Antibody Fv designs against a glutaredoxin domain-containing protein

The target, a glutaredoxin domain-containing protein from a viral metagenome: MEIPNPAPNEITVYSKSGCINCSKVKKLLKEKHFKFTIVDCDDFILEDKEYFLNFMKIKAGFLCKTFPMVFEDNLFIGGYEETIKYLDKILEFDETF

The starting Fv, with heavy (HC) and light (LC) chains each numbered sequentially: VH: EVQLVQSGAEVKKPGDSLKISCKGSGYSFTNPFIGWVRQKPGKGLEWMGIILAARDDIRYSPSSLGQVSISVDKSISTAYLQWSSLKASDTAMYYCARFDIPPPVEGGQSMRSYWGQGTLVTVSS VL: QSVLTQPPSVSAAPGQKVTISCSGSNSNIGSHYVSWYQQLPETAPKLLIYENNKRQSGIPDRFSGSKSGTSATLGITGLQTGDEADYYCGTRDNSLSARVFGTGTKVTVL

Computed backbone of the complex, before any changes:
């Protein structure tokens, strides 16, 4: 079973069942009107957890075991708290330039 | 290597339309914001506007609002600055710039910016 | 004319320090982050400092920024001939609902 890569040109949320922060990040993205895709990781973890974690390590650039794992295109954003901070920064884009 | 390559110099007359481009290369065009700055001959920098491509969210300076259009074609990683009717006062060097905000999980919070080489637009009778 | 005022020029010998002031108001510097840009002759601007005092990646630490009240300052220590350029401050202005650049300062290395 192939694990989907992060979707190009949008936010991808790698999610699992029973994850409160996964639910929070999905709600946040909807409220902020960002286009996103959800990858349900339950079956990947069940089939081969070590392979899944190595796949995510390659995509994120380090070993990450906590959900959600959020990407924008191929850029690893982090979990729920990191996603809040990142979205706040990019939504205030005329403060930096 | 990340680059912003702008379209070539333009010599135009008042009333002409014009669309200049700013093409990004070296990585995805999906999450940055792109700004435009102009510099009239012998003068300082003037901020024109900025677009957040992910949301198609655009903010213009008062002098640019209603005078020029900023847009992005994400399929070819290109930002545009467009006039329907040029004026002699539009004579300037036009720069595009891209700003990347590092995600919170990366070490070091240093921002990276990239600037195009400029497009000289000359509008004269 | 810009709402952010800078001295037209400053100069110093190699190795010395220069400071460049940027004077604004509560509607701009007093309420918003300040950035600094370098424009070498005949080139595009380059971001030096963002969020008042943070250096962009690759900018040496001899460039520093600070902000107090409605004024901001760029400091350049260990002045080099390659630092001869025009320098601009920039920030958001509430009255204009836009970003604005300062009037610009030419740095000359004697």
């Amino acid at each position: 079973m192939e694990i989907p890569n992060p979707a190009p040109n949008e936010i991808t949320v790698y999610s699992k069942s029973g994850c409160i922060n996964c639910s929070k990040v999905k709600k946040l993205l909807k409220e902020k009107h960002f286009k996103f895709t959800i990858v349900d990781c339950d079956d990947f973890i069940l089939e081969d957890k070590e392979y899944f974690l190595n796949f995510m390590k390659i995509k994120a650039g380090f070993l990450c075991k906590t959900f959600p794992m959020v990407f924008e295109d191929n850029l690893f954003i982090g979990g729920y708290e990191e996603t809040i901070k990142y979205l706040d920064k990019i939504l205030e884009f005329d403060e930096t330039f | 290597e990340v680059q912003l390559v702008q379209s070539g110099a333009e010599v135009k007359k008042p009333g002409d339309s014009l669309k200049i481009s700013c093409k990004g290369s070296g990585y995805s065009f999906t999450n940055p914001f792109i700004g435009w700055v102009r510099q009239k001959p012998g003068k300082g920098l003037e901020w024109m506007g900025i677009i957040l491509a992910a949301r198609d969210d655009i903010r213009y300076s008062p002098s640019s609002l209603g005078q020029v259009s900023i847009s992005v074609d994400k399929s070819i990683s290109t930002a545009y600055l467009q006039w329907s009717s040029l004026k002699a006062s539009d004579t300037a060097m036009y720069y595009c710039a891209r700003f990347d905000i590092p995600p919170p999980v990366e070490g070091g919070q240093s921002m990276r910016s990239y600037w195009g080489q400029g497009t000289l637009v000359t509008v004269s009778s | 004319q810009s709402v952010l005022t800078q001295p037209p020029s400053v100069s110093a010998a190699p190795g010395q320090k220069v400071t460049i002031s940027c004077s604004g108001s509560n509607s701009n510097i007093g309420s918003h982050y300040v950035s600094w840009y370098q424009q070498l002759p005949e080139t595009a601007p380059k971001l030096l400092i963002y969020e008042n005092n943070k250096r962009q990646s690759g900018i040496p630490d001899r460039f520093s920024g600070s902000k107090s009240g409605t004024s901001a300052t760029l400091g350049i220590t260990g002045l080099q001939t390659g630092d001869e350029a025009d320098y601009y401050c920039g920030t958001r202005d509430n009255s204009l609902s836009a970003r604005v650049f300062g009037t610009g300062t030419k740095v000359t290395v004697l």

All structures and binding effects here came from computation, not measurement.

1. The first design carried HC p.Thr30Ser + p.Ile50Val + p.Asp57Ser + p.Gln109Leu. The starting Fv had no reliably modelled position on the target, so the old residues had no assignable contacts. Applied to that sequence, the mutations strongly favored predicted binding. HC Ser30 lay against target Asn9 and Asp73, and HC Val50 against Phe97. HC Ser57 grazed target Asp94, while HC Leu109 brushed Lys85, Tyr86 and Lys89. Removing a negative charge near Asp94 may have helped, although no mutation was tested alone. This design became the parent sequence.

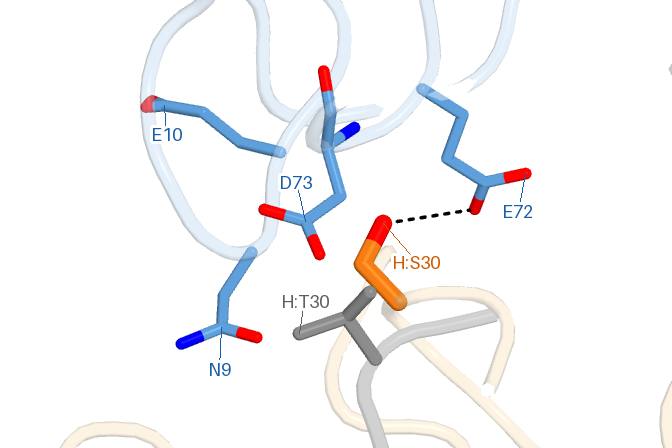
HC p.Thr30Ser near target Asn9, Glu10, Glu72 and Asp73, with the old side chain gray, the new one orange and target residues blue. These views use one predicted model apiece and draw its polar contacts as dashes; the text follows the consensus of the predictions, so the two can differ.

2. This design combined HC p.Val50Trp + p.Pro103Leu with LC p.Tyr33Ile + p.Ser97His. HC Val50 had rested on target Phe97 and HC Pro103 on Ile77; LC Tyr33 and LC Ser97 had only skimmed target Glu92 and Phe97, respectively. The predicted effect was to weaken binding greatly. No dependable complex emerged, leaving the cause open, though tryptophan may have been too bulky for a site that accommodated valine.

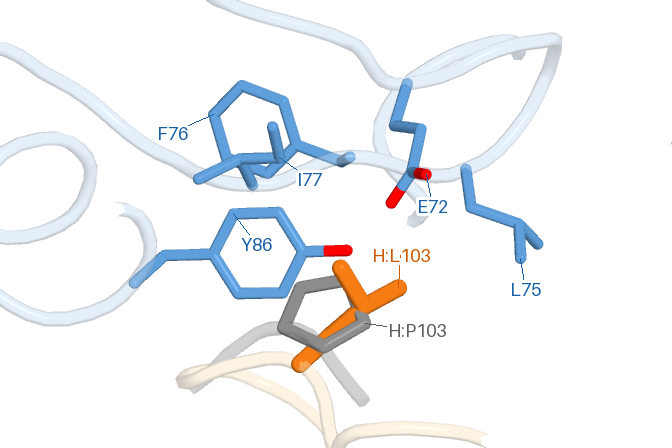
HC p.Pro103Leu with target Glu72, Leu75, Phe76, Ile77 and Tyr86.

3. HC p.Arg59Tyr was paired with LC p.Glu51Pro. HC Arg59 had formed a salt bridge with target Asp94 and touched Phe97. LC Glu51 had bridged to target Lys89 while sitting near the like-charged Glu92. The pair was expected to make the Fv a far looser binder than the parent sequence. Its placement became uncertain, plausibly because neither replacement could supply the charge for a salt bridge.

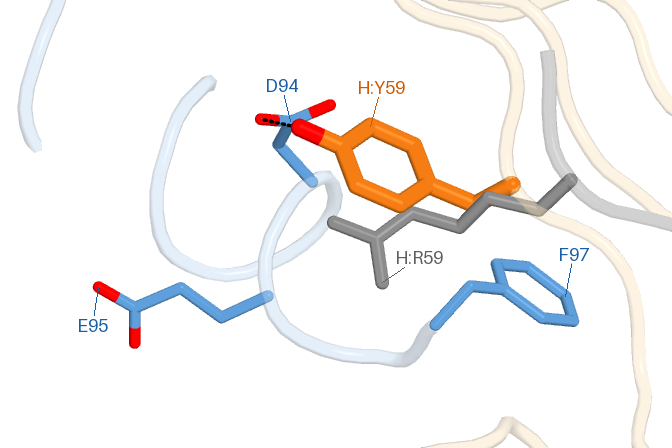
HC p.Arg59Tyr with target Asp94, Glu95 and Phe97.

4. HC p.Tyr27Met and LC p.Glu51Trp replaced a ring resting on target Leu75 and the carboxylate paired with target Lys89. Applied to the parent sequence, they strongly disfavored binding in the model. The complex could not be modelled reliably. Loss of the acidic partner for Lys89 was a possible cause, but the HC mutation could also have contributed.

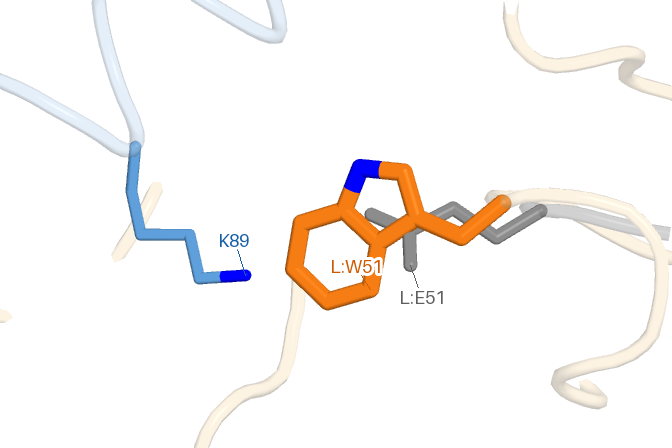
LC p.Glu51Trp with target Lys89.

5. The next mutations were HC p.Arg59Asn + p.Ile101Tyr. Besides the HC Arg59 contacts with target Asp94 and Phe97, these involved HC Ile101, in CDR-H3, which had nestled against Tyr86, Lys89, Ile90 and Phe93 on a target helix. Their computed effect was to weaken binding sharply. HC Asn59 made no lasting contact, and HC Tyr101 retained only target Lys89 and Phe93. Despite some gains elsewhere, LC Arg92 and LC Arg99 lost hydrogen bonds to the target's C-terminal backbone. Asparagine was probably too short and uncharged to replace arginine, and tyrosine may have fitted the helix less well than isoleucine.

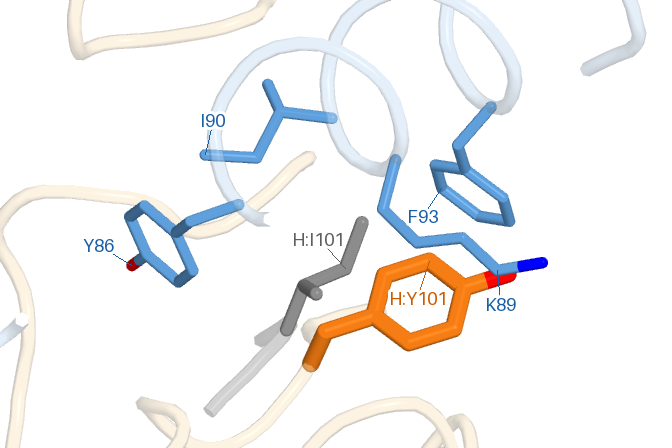
HC p.Ile101Tyr with target Tyr86, Lys89, Ile90 and Phe93.

6. HC p.Asn31Gly + p.Phe33Leu accompanied LC p.Tyr33Arg + p.Arg92Gln. HC Asn31 had hydrogen-bonded to the target Asn9 backbone, and HC Phe33 had covered Ile90, Phe93, Asp94 and Phe97. LC Tyr33 had grazed target Glu92; LC Arg92 had touched Thr96 and bonded to the Phe97 backbone. The set likely made a much looser binder, according to the prediction. HC Gly31 had no stable contact, HC Leu33 lost target Ile90, and LC Gln92 merely brushed Glu95. HC Arg55 also lost its salt bridge to target Asp94. A new bridge from LC Arg33 to target Glu92 apparently could not offset these losses.

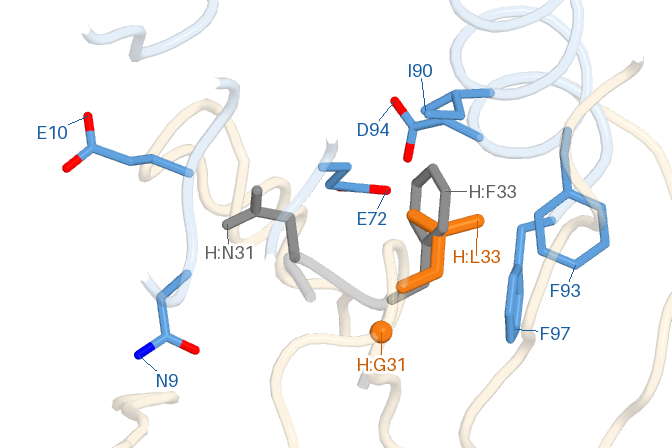
HC p.Phe33Leu + p.Asn31Gly with target Asn9, Glu10, Glu72, Ile90, Phe93, Asp94 and Phe97.

7. This design introduced HC p.Arg55Met + p.Pro103Val + p.Met111Trp. HC Arg55, in CDR-H2, had lain along target Phe34 and Leu91, bonding to the Lys32 backbone and pairing with Asp94. HC Pro103 had touched target Ile77, and HC Met111 had touched Phe93. On the parent sequence, the combination heavily disfavored predicted binding and left no trustworthy arrangement. Methionine can mimic arginine's aliphatic stem but not its charged, hydrogen-bonding tip, which may explain part of the loss.

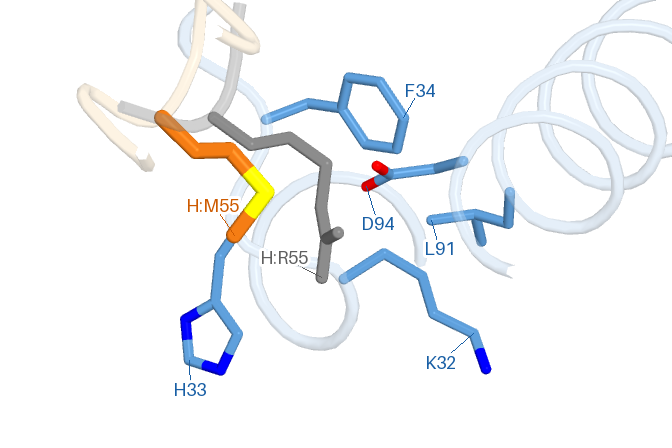
HC p.Arg55Met, laid onto the parent sequence's pose, with target Lys32, His33, Phe34, Leu91 and Asp94.

8. HC p.Tyr27Glu + p.Phe33Asn + p.Pro104Lys joined LC p.Ser97Trp. HC Tyr27 had contacted target Leu75, HC Phe33 the patch around Phe93, and HC Pro104 Glu82 and Tyr86; LC Ser97 had skimmed target Phe97. The modelled effect was a severe weakening of binding. No well-defined complex remained. Polar groups placed against nonpolar surfaces shed water without compensation, a plausible cost here.

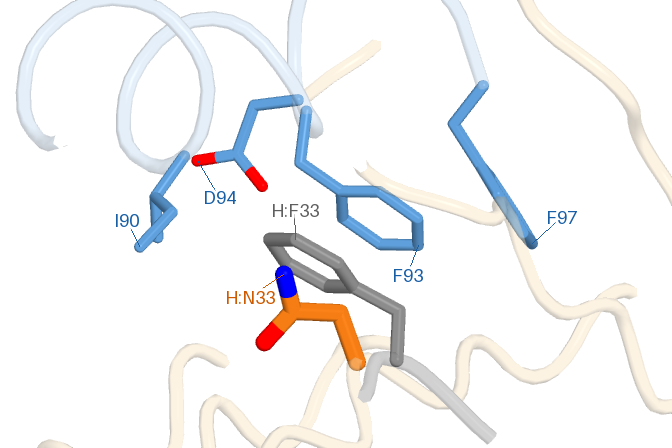
HC p.Phe33Asn with target Ile90, Phe93, Asp94 and Phe97.

9. HC p.Asn31Leu was combined with LC p.Ser31Gly. The asparagine, in CDR-H1, had bonded to the target Asn9 backbone, whereas the serine had no persistent contact. The pair was predicted to make the Fv a tighter binder than the parent sequence. HC Leu31 settled among target Ile11, Phe34, Glu72, Tyr86 and Ile90, and LC Arg92 gained packing against target Phe97. LC Gly31 stayed clear of the target. Burial of leucine in a largely hydrophobic pocket was the likeliest explanation, though the mutations were not separated. This became the parent sequence.

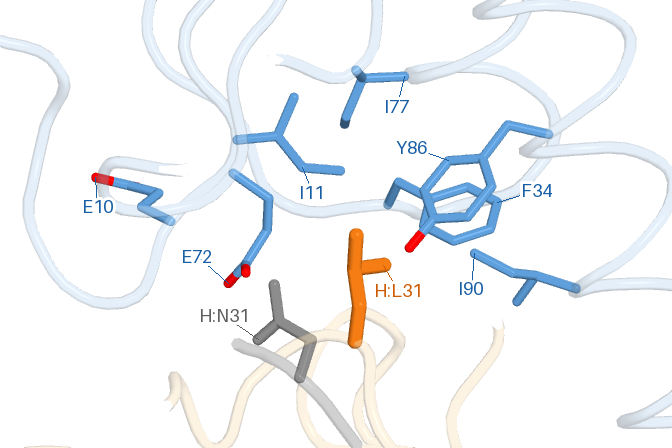
HC p.Asn31Leu with target Glu10, Ile11, Phe34, Glu72, Ile77, Tyr86 and Ile90.

10. HC p.Ala53Gly came with LC p.Tyr33Trp + p.Arg92Lys. HC Ala53 and LC Tyr33 had lightly touched target Lys35 and Glu92, respectively, while LC Arg92 had held Thr96 and Phe97. Applied to the parent sequence, these strongly disfavored computed binding. HC Gly53 still grazed target Lys35, LC Trp33 engaged Lys89 and Glu92, and LC Lys92 shifted to Glu92 and Glu95. HC Phe33 lost target Phe97, and HC Ile101 lost its backbone hydrogen bond to Tyr86. The new contacts seemed a poor exchange for the grip on the target's C-terminus.

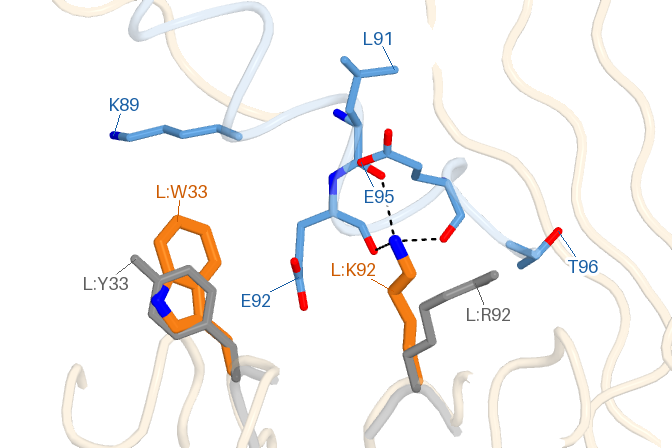
LC p.Arg92Lys + p.Tyr33Trp, with the old binder laid onto the new pose, beside target Lys89, Leu91, Glu92, Glu95 and Thr96.

11. HC p.Leu31Glu and LC p.Glu51Lys altered the leucine in the target's Ile11 pocket and the glutamate between target Lys89 and Glu92. Their predicted effect was to weaken binding greatly. HC Glu31 kept no stable contact, and LC Lys51 paired with target Glu92 instead of Lys89. HC Phe33 and HC Val50 both lost target Phe97. A carboxylate probably suited neither the pocket's nonpolar lining nor the neighboring target Glu72.

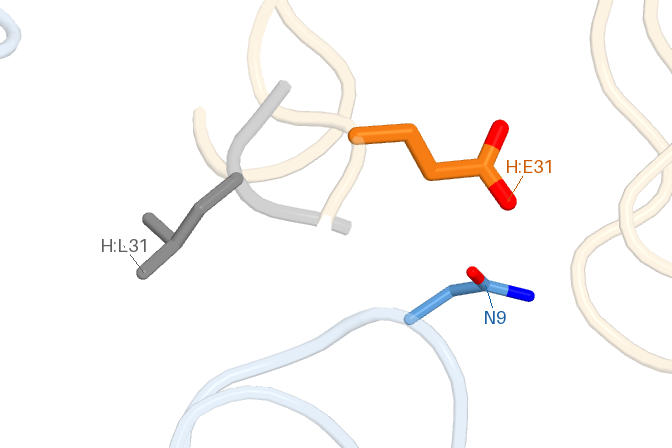
HC p.Leu31Glu, with the old binder laid onto the new pose, near target Asn9.

12. This design carried HC p.Ser28His + p.Phe33Tyr + p.Pro104Ser. HC Ser28 had hydrogen-bonded to target Asn9 and Glu72 and touched Asp73. HC Phe33 had covered the target's Phe93 patch, and HC Pro104 had met Glu82. The expected result was a far looser binder than the parent sequence. With no reliable complex, contacts could not explain this; histidine may have crowded the serine's site, or tyrosine's hydroxyl may have lacked room.

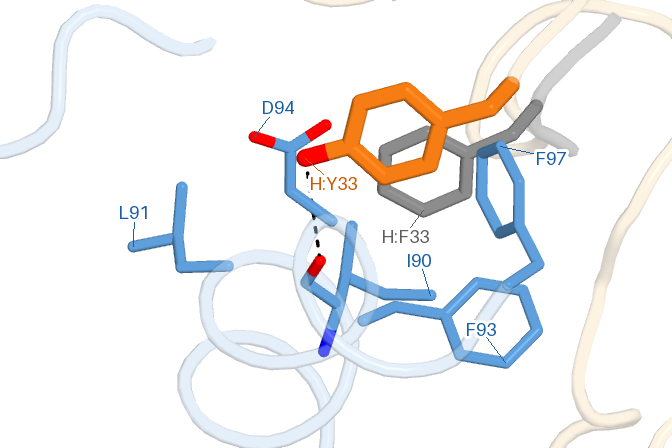
HC p.Phe33Tyr with target Ile90, Leu91, Phe93, Asp94 and Phe97.

13. HC p.Ser30Thr + p.Phe33Pro + p.Phe99Leu joined LC p.Arg99His. HC Ser30 had touched target Asn9, while HC Phe33 and HC Phe99 had both met Phe93. LC Arg99 had bonded to target Thr96 and rested on Phe93 and Phe97. Applied to the parent sequence, the set disfavored predicted binding. HC Thr30 added hydrogen bonds to target Asn9 and Glu72, and HC Leu99 kept Phe93. However, HC Pro33 reached only target Asp94, LC His99 lost Phe93 and the bond to the Thr96 side chain, and HC Arg55 lost its salt bridge. Thinner coverage of the target's aromatic residues may have outweighed the gains.

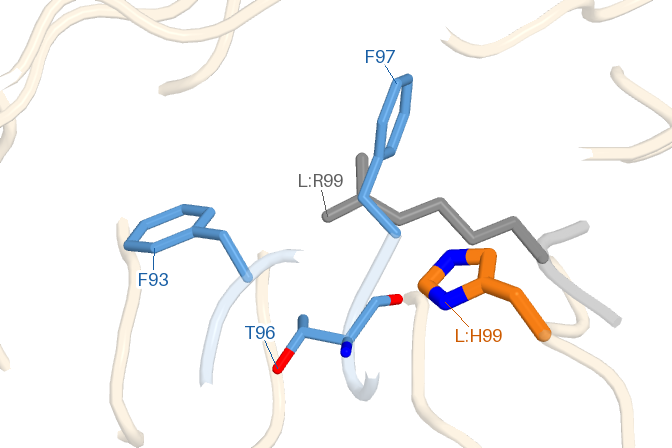
LC p.Arg99His with target Phe93, Thr96 and Phe97.

14. HC p.Pro32Ala + p.Val105Leu + p.Glu106Gln changed residues that had made no sustained target contact. The computed effect was to strengthen binding. HC Ala32 remained out of contact, but HC Leu105 reached target Phe76 and Glu82, and HC Gln106 lay on Leu75 and bonded to the Phe76 backbone. Leucine's longer reach and glutamine's neutral amide, which can donate a hydrogen bond, plausibly extended CDR-H3 onto this target strand, although individual contributions were unresolved. This became the parent sequence.

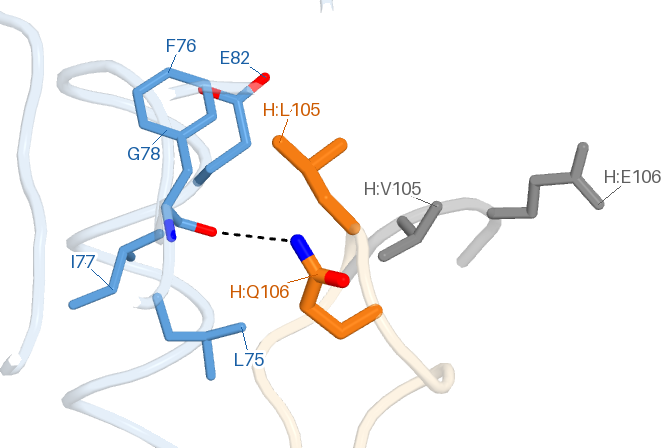
HC p.Val105Leu + p.Glu106Gln with target Leu75, Phe76, Ile77, Gly78 and Glu82.

15. HC p.Ala54Glu + p.Asp56Gln + p.Pro102His accompanied LC p.Ala98Ile. HC Ala54 had shared a backbone hydrogen bond with target Lys35, and HC Asp56 a salt bridge with it. HC Pro102 and LC Ala98 had brushed target Tyr86 and Phe97, respectively. The set was predicted to make a much looser binder than the parent sequence. No credible placement was found; disruption of the hold on Lys35 was one possible reason.

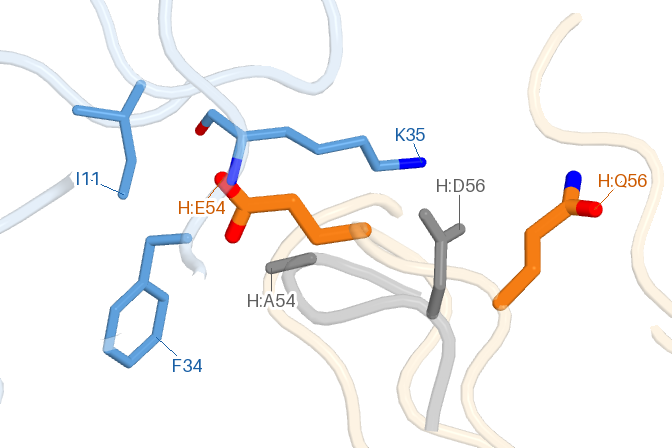
HC p.Ala54Glu + p.Asp56Gln, laid onto the parent sequence's pose, with target Ile11, Phe34 and Lys35.

16. HC p.Phe33Trp + p.Val50Ile + p.Ala54Gly changed the ring on the target's Phe93 patch, the valine against target Phe97 and the alanine bonded to target Lys35. Applied to the parent sequence, they strongly disfavored modelled binding. HC Trp33 kept target Phe93 and Phe97 and bonded to the Ile90 backbone, but HC Ile50 only grazed Asp94 and HC Gly54 lost the Lys35 bond. HC Arg55 lost its salt bridge to target Asp94, and HC Arg59 its bond to that residue's backbone. Added bulk and a more flexible glycine may together have displaced CDR-H2.

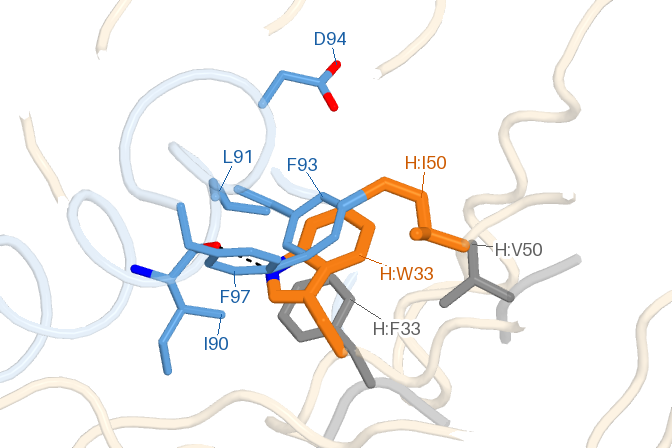
HC p.Phe33Trp + p.Val50Ile with target Ile90, Leu91, Phe93, Asp94 and Phe97.

17. HC p.Ser30Ile + p.Leu52Asn + p.Asp56Asn came with LC p.Tyr33Asn. HC Ser30 had bonded to the target Asn9 backbone and touched Glu72, HC Leu52 had skimmed Ile90 and Asp94, and HC Asp56 had paired with Lys35. LC Tyr33 had grazed target Glu92. The predicted effect was to weaken binding substantially. HC Ile30 met target Asn9, Glu10 and Glu72 without hydrogen bonding, and HC Asn52 bonded to Asp94, while HC Asn56 and LC Asn33 made no lasting contact. HC Leu31 lost target Ile11 and Ile90, suggesting that a shifted CDR-H1 compounded the missing salt bridge.

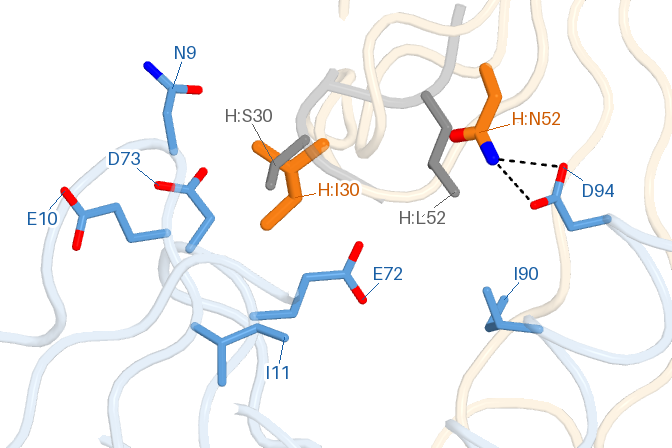
HC p.Ser30Ile + p.Leu52Asn with target Asn9, Glu10, Ile11, Glu72, Asp73, Ile90 and Asp94.

Design 14 was the best overall, with a confidently modelled interface and far better predicted binding than the start. It carried HC p.Thr30Ser + p.Asn31Leu + p.Pro32Ala + p.Ile50Val + p.Asp57Ser + p.Val105Leu + p.Glu106Gln + p.Gln109Leu and LC p.Ser31Gly.

Its sequence: VH: EVQLVQSGAEVKKPGDSLKISCKGSGYSFSLAFIGWVRQKPGKGLEWMGVILAARDSIRYSPSSLGQVSISVDKSISTAYLQWSSLKASDTAMYYCARFDIPPPLQGGLSMRSYWGQGTLVTVSS VL: QSVLTQPPSVSAAPGQKVTISCSGSNSNIGGHYVSWYQQLPETAPKLLIYENNKRQSGIPDRFSGSKSGTSATLGITGLQTGDEADYYCGTRDNSLSARVFGTGTKVTVL

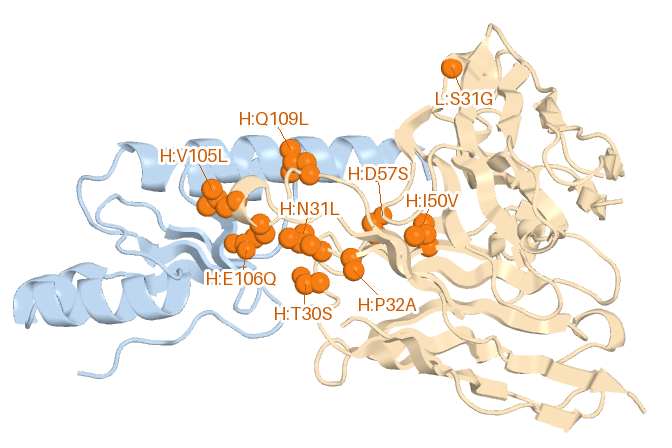
The final complex, with the target pale blue, the binder pale orange and side chains that differ from the start as orange spheres.

Because mutations always came in groups, the preferences at single positions remained inferences. The predictions favored a hydrophobic center: leucine at HC 31 in the pocket of target Ile11, Phe34, Tyr86 and Ile90; phenylalanine at HC 33 over target Phe93 and Phe97, beside a compact HC Val50; and isoleucine at HC 101 along the target helix. HC Pro103 and Pro104, followed by Leu105 and Gln106, continued the contact toward target Leu75, Phe76, Ile77 and Glu82.

Around this center, the predictions favored matched polar groups: HC Arg55 and Arg59 for target Asp94, HC Asp56 for target Lys35, LC Glu51 for target Lys89, and LC Arg92 and Arg99 for target Thr96 and Phe97. Small serines at HC 28 and 30 suited target Asn9 and Glu72. The predictions argued against charge or glycine at HC 31, any of the tested replacements for HC Phe33, added bulk at HC 50, and surrendering established salt bridges. Designs that gained new contacts at the expense of these were consistently predicted to bind less well.